Reading substitutions in a minibinder against a DUF433 protein

The target is a bacterial DUF433 domain-containing protein, or possibly one domain of it.

Target sequence: MKEKKFVQEVTLDDELKYEITKTQREGKITCGEATQIAYDLKKPMLKVGQTLDVLGVKIIECQLGLFGYKPQKKIVSPHVDVTPELKKVIEEKATDGELTCIEAWHIADRFSVPKVKVSSVCEALGIKIKSCQLGAF

Starting binder sequence: QLLRRSEYGSFTRAELDELLRENPARLAKIDADLRSIGRSADSITGDQRRMLLRDYPFDFLIKNPDAEFADRESFKAAFKAYLARLQ

Computed backbone of the complex, before any changes:
Amino acid sequence: MKEKKFVQEVTLDDELKYEITKTQREGKITCGEATQIAYDLKKPMLKVGQTLDVLGVKIIECQLGLFGYKPQKKIVSPHVDVTPELKKVIEEKATDGELTCIEAWHIADRFSVPKVKVSSVCEALGIKIKSCQLGAF
Amino acid sequence: QLLRRSEYGSFTRAELDELLRENPARLAKIDADLRSIGRSADSITGDQRRMLLRDYPFDFLIKNPDAEFADRESFKAAFKAYLARLQ
């Protein structure tokens, strides 16, 4: 039991552990850096997040602006211009007042706006962003 | 290719400040974007500018998966050219 779990964790995470250790600075890694590791190694985003947790590396600078910024505050503001088109798409993709992190990223790309603009519009609409791709929320 | 991806796109504070200085049109776009989320030009901080700029290299690398660079300096040169084209 314990040996199987230990072997699986070590075997599955060796590439991730190496890249995360090489990339982190003072026990911190940005969301963007972690995302690039997942992409380059072709590993699931959640596996990267799990490995970060095991290594005690904190995720900072959430690309949606929801956490990990100095001085200890979000950069999300409900005082954002909400265009009818962006509002409509966000409301259509939201389920029970919730939008996933990956859906928010796709909307930002579709409208060619910063990811943090999508999260700010969600704040203005009372829509909660959930399911961090790295598992931080 | 070597797995130096996040090292290529992971810029220090000083490097991000240099990139902003060298790309005034990109700085103007970043400031416009920050204003669009309810911030005035007088309240915009260097950290906020760097936050938005810091996503660009990872987006570039994700959108160009076959791109190869000999070192960080060659990546930085290619990335500066990419920023100029976005103007």

Every structure and change in binding described here is a computer prediction rather than an experimental observation.

Q: What happens when the starting binder takes S10G in a loop and D33P in helix 2?

A: It is predicted to bind more weakly. Ser10 originally hydrogen-bonds to target Glu33, while the binder's Asp33 rests against target Pro114. Glycine has no hydroxyl to offer, and proline may disturb the helix. The design has no reliable placement, so both explanations are tentative.

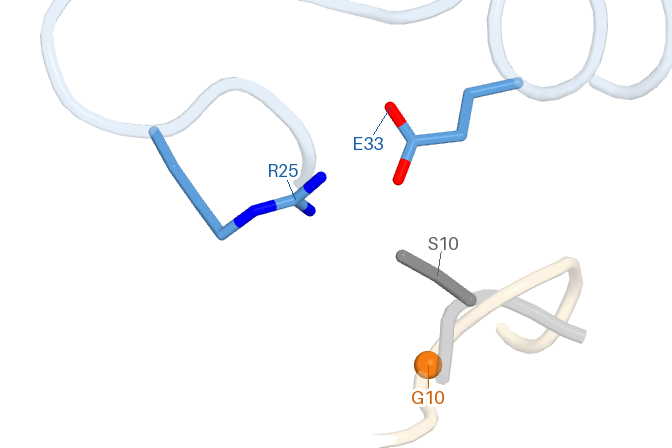
S10G overlaid on the parent's pose near target Arg25 and Glu33, with the old side chain gray, the new one orange and target residues blue. These views use one predicted model apiece and draw its polar contacts as dashes; a bond that most other predictions lack is treated as absent in the text.

Q: How does S10T fare alongside D55Y in helix 3?

A: The modelled interface deteriorates, and the pose is uncertain. Threonine keeps a hydroxyl but adds a branch beside target Glu33. Binder Asp55 lies against target Gln63, where a large tyrosine ring may be hard to accommodate.

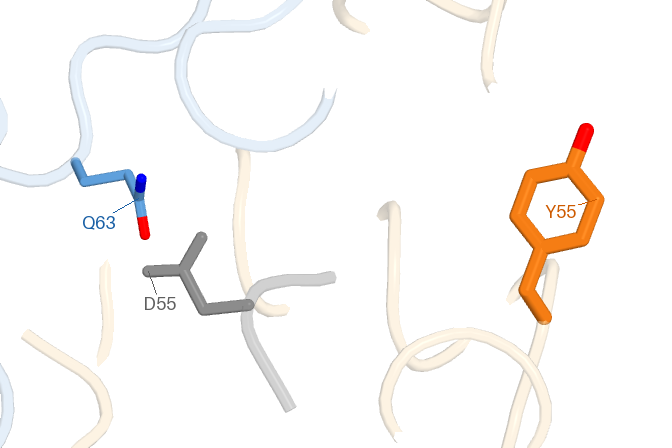
D55Y overlaid on the parent's pose beside target Gln63.

Q: What about R54K in helix 3, with P65L in a loop beyond it?

A: This design scores below the parent sequence and finds no dependable pose. Binder Arg54 forms a salt bridge with target Glu61, and Pro65 leans on target Tyr39. Lysine preserves the charge but lacks arginine's broad hydrogen-bonding tip, while leucine gives up proline's rigidity. Either could matter.

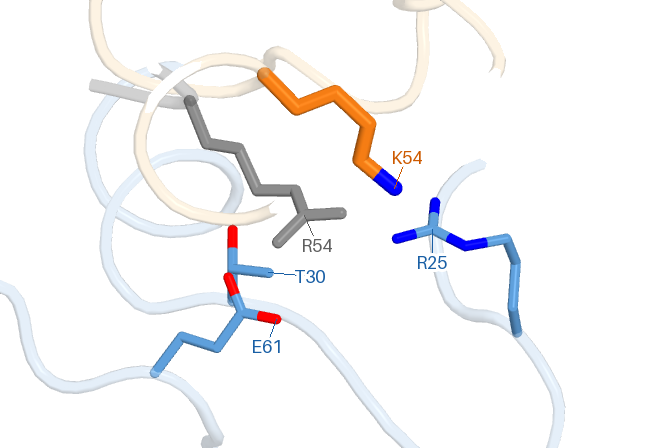
R54K overlaid on the parent's pose near target Arg25, Thr30 and Glu61.

Q: Suppose the two helices receive D33M and F58H. What follows?

A: The pair is expected to reduce affinity. Binder Phe58 covers target Gly32, Glu33 and Gln36, and the more polar histidine may suit that spot less well. Methionine also replaces the short acid beside target Pro114. The new contacts cannot be determined with confidence.

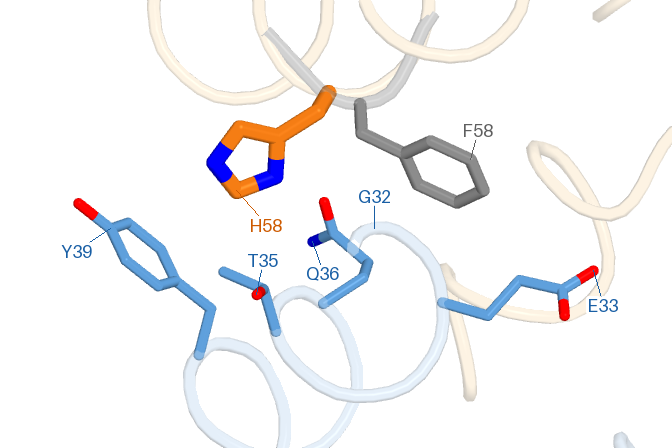
F58H among target Gly32, Glu33, Thr35, Gln36 and Tyr39.

Q: And if those positions take D33L and F58R?

A: Predicted binding is weaker, again with no settled pose. Arginine puts a charge where the binder's phenyl ring meets the target, and burying a charge is usually costly. The simultaneous loss of binder Asp33 leaves the cause open.

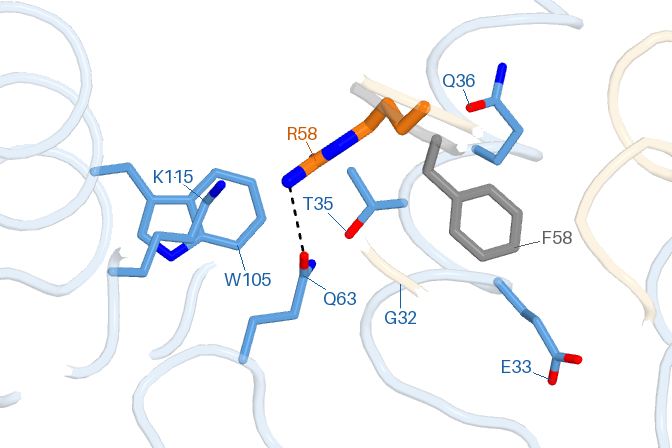
F58R near target Gly32, Glu33, Thr35, Gln36, Gln63, Trp105 and Lys115.

Q: What do S10A and F58L do together?

A: The design is predicted to bind much more tightly, and it becomes the parent sequence. Binder Leu58 keeps the contact with target Gln36 and trades Gly32 and Glu33 for Thr35, Gln63 and Trp105. A compact, branched hydrocarbon plausibly fits here better than a flat ring or a polar group. Ala10 makes no lasting contact, so serine's hydrogen bond is dispensable in this combination.

Elsewhere, the backbone of binder Ser6 gains a hydrogen bond to target Asp40, Glu7 pairs with target Lys22, and Lys29 bonds to the backbone of target Ser112. Binder Ile37 loses its packing against target Ser120, as does Asp55 against target Gln63. With so much shifting, neither substitution can take sole credit.

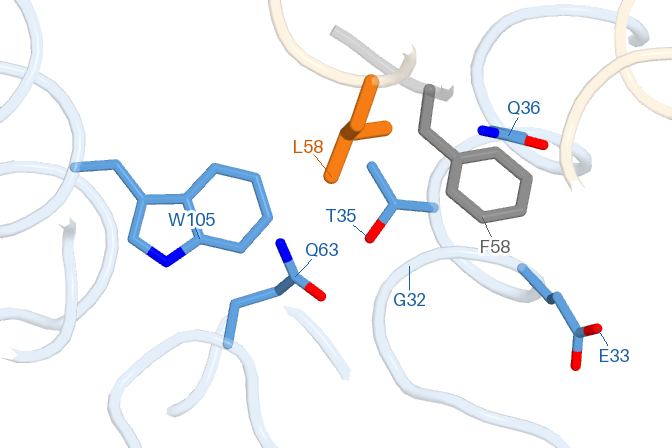
F58L among target Gly32, Glu33, Thr35, Gln36, Gln63 and Trp105.

Q: Starting from this parent sequence, what is the effect of D33N and R54Q?

A: The modelled interface deteriorates sharply, leaving no trustworthy pose. Both substitutions exchange a charged group for a neutral amide. Glutamine cannot reproduce the salt bridge from binder Arg54 to target Glu61, a plausible cost, although asparagine also alters the side chain facing target Pro114.

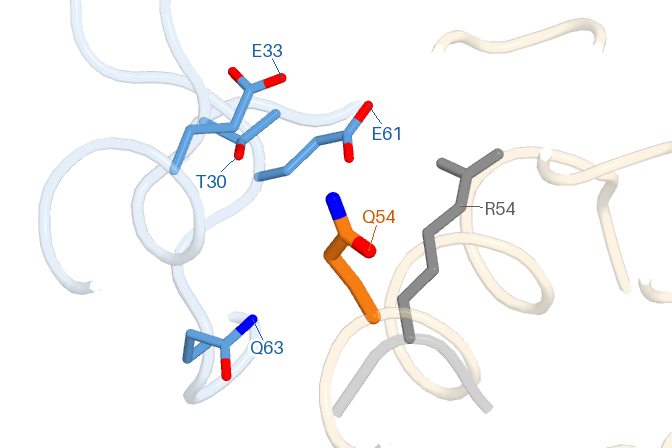
R54Q near target Thr30, Glu33, Glu61 and Gln63.

Q: How does the binder respond to R4Q in its opening loop and D55S in helix 3?

A: It scores far below the parent sequence, and its placement is unclear. Arg4 has no persistent target partner in this parent, whereas Asp55 hydrogen-bonds to target Gln63. Serine may be too short to keep that bond. Like the earlier tyrosine, it also removes a negative charge near target Lys115.

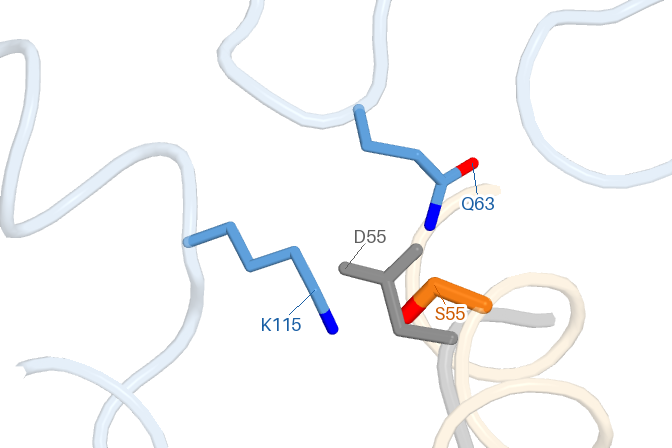
D55S overlaid on the parent's pose beside target Gln63 and Lys115.

Q: What comes of I37E in helix 2 with D59F in helix 3?

A: A large drop in affinity is expected. Binder Ile37 nestles against target Val116 and Lys117, and Asp59 forms a salt bridge with target Lys115. The substitutions put charge at a hydrophobic contact and a hydrophobic ring at a charged one. Both look mismatched, though no firm pose confirms it.

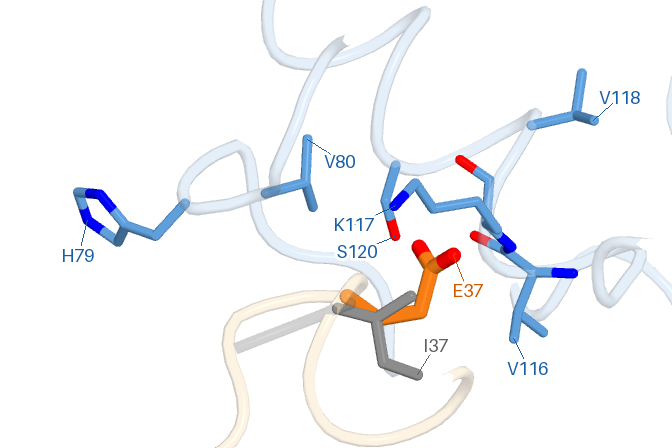
I37E overlaid on the parent's pose near target His79, Val80, Val116, Lys117, Val118 and Ser120.

Q: Where do S6Y in the opening loop and K63N in helix 3 leave the design?

A: It is predicted to bind much more weakly and cannot be placed reliably. Binder Ser6 sits against target Gln36, with its backbone bonded to target Asp40, and tyrosine could crowd this close approach. Asparagine lacks the length and charge with which binder Lys63 reaches target Asp109.

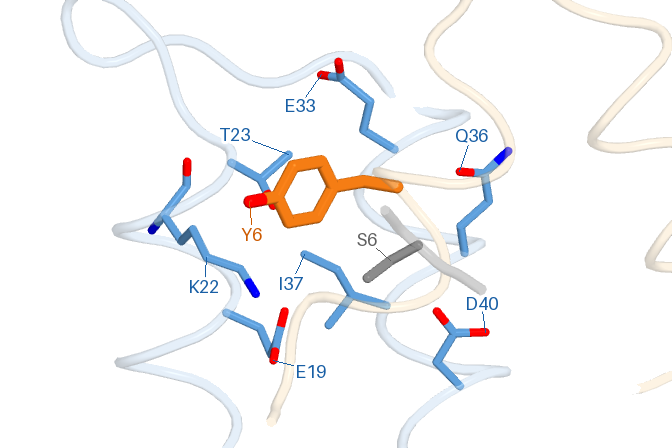
S6Y overlaid on the parent's pose near target Glu19, Lys22, Thr23, Glu33, Gln36, Ile37 and Asp40.

Q: What if the binder carries R5E, also in the opening loop, and I37N?

A: The modelled interface deteriorates greatly, with the pose in doubt. Binder Arg5 forms a salt bridge with target Asp40, so reversing its charge probably turns attraction into repulsion. Asparagine meanwhile offers target Val116 a polar amide in place of isoleucine's hydrocarbon.

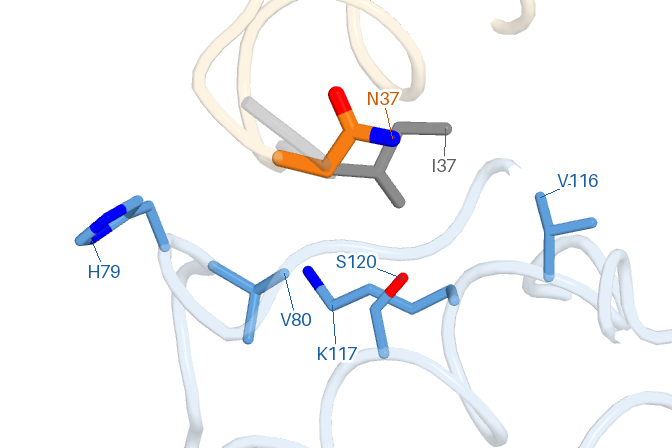
I37N overlaid on the parent's pose near target His79, Val80, Val116, Lys117 and Ser120.

Q: How do R39K, in the loop after helix 2, and L52M in helix 3 compare with the parent sequence?

A: They score far below it. Binder Arg39 hydrogen-bonds to the backbone of target Ile75, and lysine keeps no regular contact. Met52 lies against target Pro114, just as leucine does. The lost bond is the visible difference, but a subtler change in fit at position 52 could also be responsible.

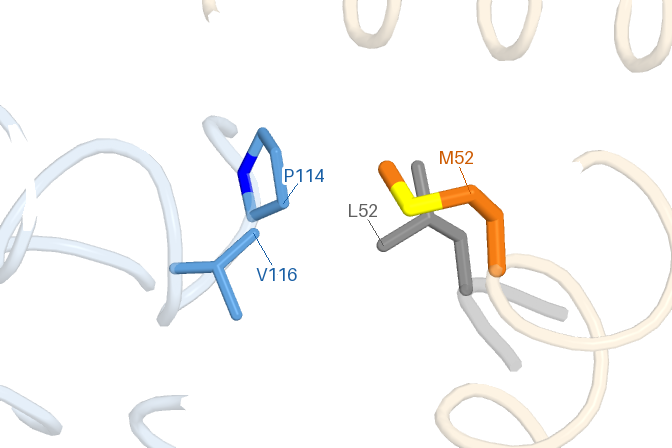
L52M beside target Pro114 and Val116.

Q: What is the result of R4H with I62L in helix 3?

A: Much weaker binding is predicted, with no clear pose. Binder Arg4 has no stable contact to lose here, but Ile62 fits against target Tyr39 and Trp105. Leucine is similar in size and branches at a different carbon, so these rings may be selective about shape. An effect of the histidine cannot be excluded.

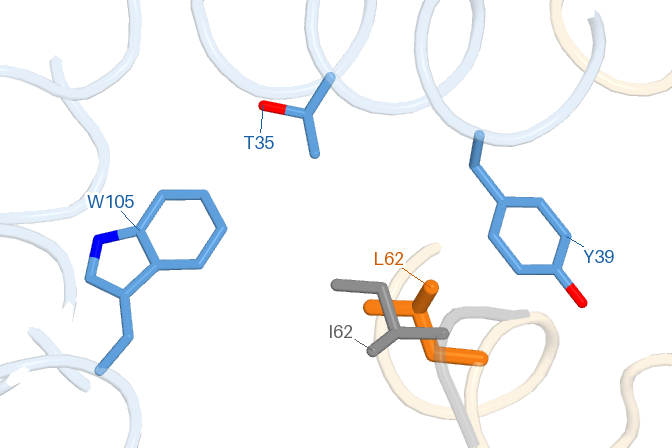
I62L beside target Thr35, Tyr39 and Trp105.

Q: How does D33A behave when paired with K63I?

A: The combination is expected to reduce affinity greatly, and the binder's position is unresolved. Isoleucine cannot form the salt bridge to target Asp109, and alanine offers less surface to target Pro114. Every replacement of binder Asp33 so far has come with a predicted loss, though always alongside another substitution.

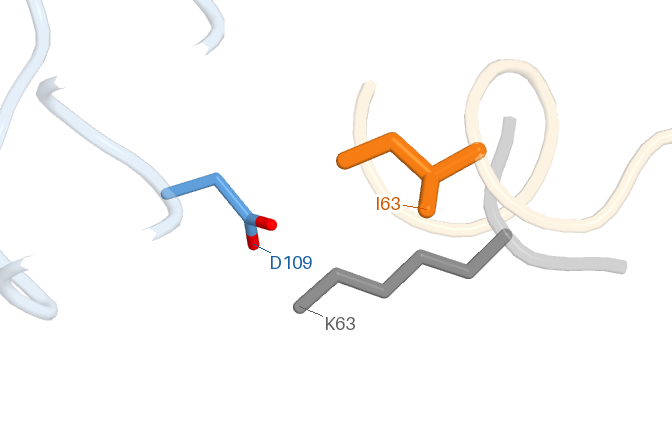
K63I overlaid on the parent's pose beside target Asp109.

Q: What happens with E15D in helix 1 and R39Y?

A: The modelled interface improves, and both substitutions carry forward. Binder position 15 has no sustained target contact before or after. Tyr39 has none either, giving up arginine's bond to target Ile75. Since lysine also loses that bond, its loss alone probably does not explain the earlier result.

Binder Arg54 gains a hydrogen bond to target Tyr69. The Ser6 bond to target Asp40, the Glu7 bridge to target Lys22 and the Ile37 contact with target Val116 all drop away. These contacts do not readily explain the gain.

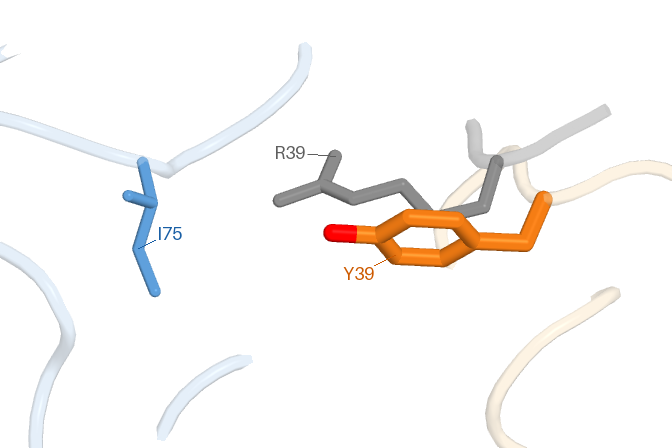
R39Y beside target Ile75.

Q: On this updated parent sequence, what do I37F and the loop substitution T45S do?

A: The design scores far below its parent and has no convincing pose. Binder Ile37 now rests on target Lys117, and phenylalanine, although hydrophobic, may be too broad and stiff for the site. Binder Thr45 makes no consistent target contact, so any effect of serine is probably indirect.

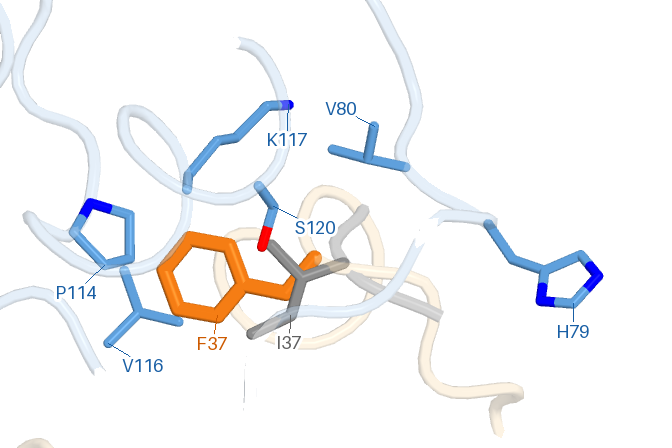
I37F overlaid on the parent's pose near target His79, Val80, Pro114, Val116, Lys117 and Ser120.

Q: What about I37M, with M51V in helix 3?

A: This pair is expected to enhance affinity and forms the new parent sequence. Where isoleucine meets just target Lys117, binder Met37 also packs against Ser77 and Val116, and its backbone hydrogen-bonds to Ser77. A flexible nonpolar chain may follow this surface better than the acid, amide or ring tried earlier. Val51 keeps methionine's contact with target Ile75 and may share in the gain.

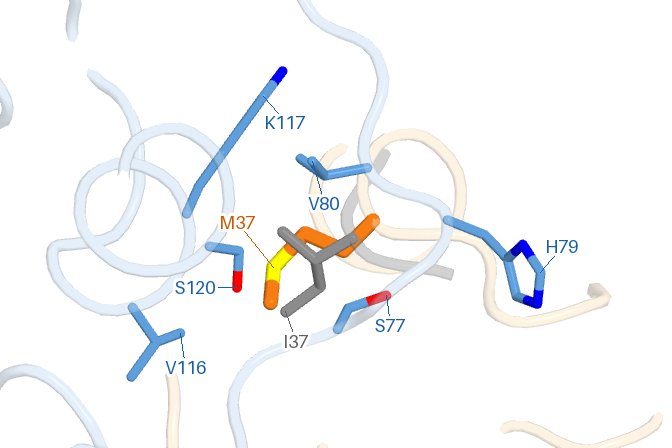
I37M among target Ser77, His79, Val80, Val116, Lys117 and Ser120.

Q: How do the loop substitutions R4I and G9H affect the binder?

A: Predicted binding is essentially unchanged, and the parent sequence is kept. In this parent, Arg4 forms a salt bridge with target Glu19, which isoleucine loses. Binder Gly9 only grazes target Gln36, whereas His9 lies against target Glu33. The two effects may cancel, or both may be small.

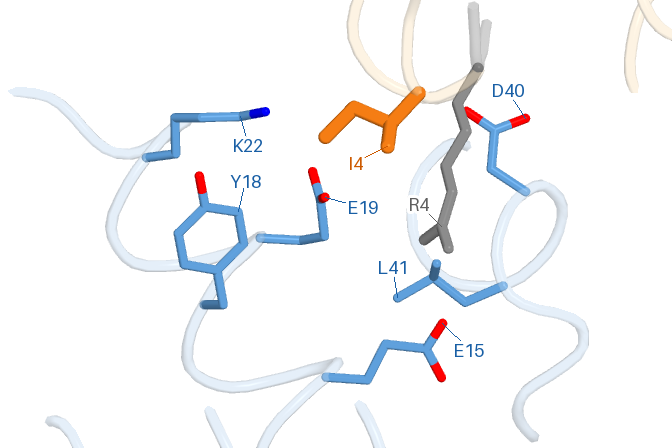
R4I near target Glu15, Tyr18, Glu19, Lys22, Asp40 and Leu41.

The best design overall carries S10A, E15D, I37M, R39Y, M51V and F58L. It is predicted to bind far more tightly than the starting binder, with a confidently modelled interface.

Final binder sequence: QLLRRSEYGAFTRADLDELLRENPARLAKIDADLRSMGYSADSITGDQRRVLLRDYPLDFLIKNPDAEFADRESFKAAFKAYLARLQ

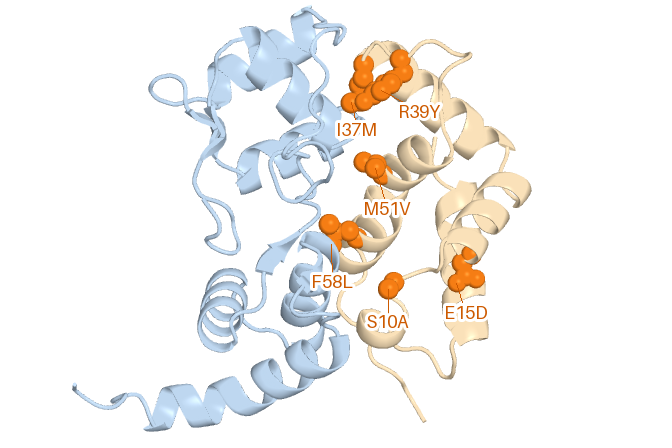
The whole final complex, with the target pale blue, the binder pale orange and side chains that differ from the start as orange spheres.

The predictions favor a binder whose helix 3 presents aliphatic side chains of the right shape: Leu58 against target Thr35, Gln63 and Trp105, Leu61 against target Gln36 and Tyr39, and Ile62 against target Tyr39 and Trp105. Binder Val51 and Leu52 extend this packing to target Ile75 and Pro114. From helix 2, they favor flexible Met37 along target Ser77, Val116 and Lys117, with Asp33 retained beside target Pro114.

Around this packing, they favor complementary charges. Binder Arg54 and Lys63 meet target Glu61 and Asp109, while binder Asp55 and Asp59 share target Lys115. In the final model, binder Glu7 and Asp66 also pair with target Lys22 and Lys42, and the backbone at binder positions 5 and 6 bonds to target Asp40.

The predictions argue against polar or charged residues at binder positions 37 and 58, bulky rings at 6, 37 or 55, charge reversal at 5, and removing the charges along helix 3. Even conservative substitutions such as R54K and I62L deserve caution. Because all substitutions came in pairs, each preference is an inference about its position.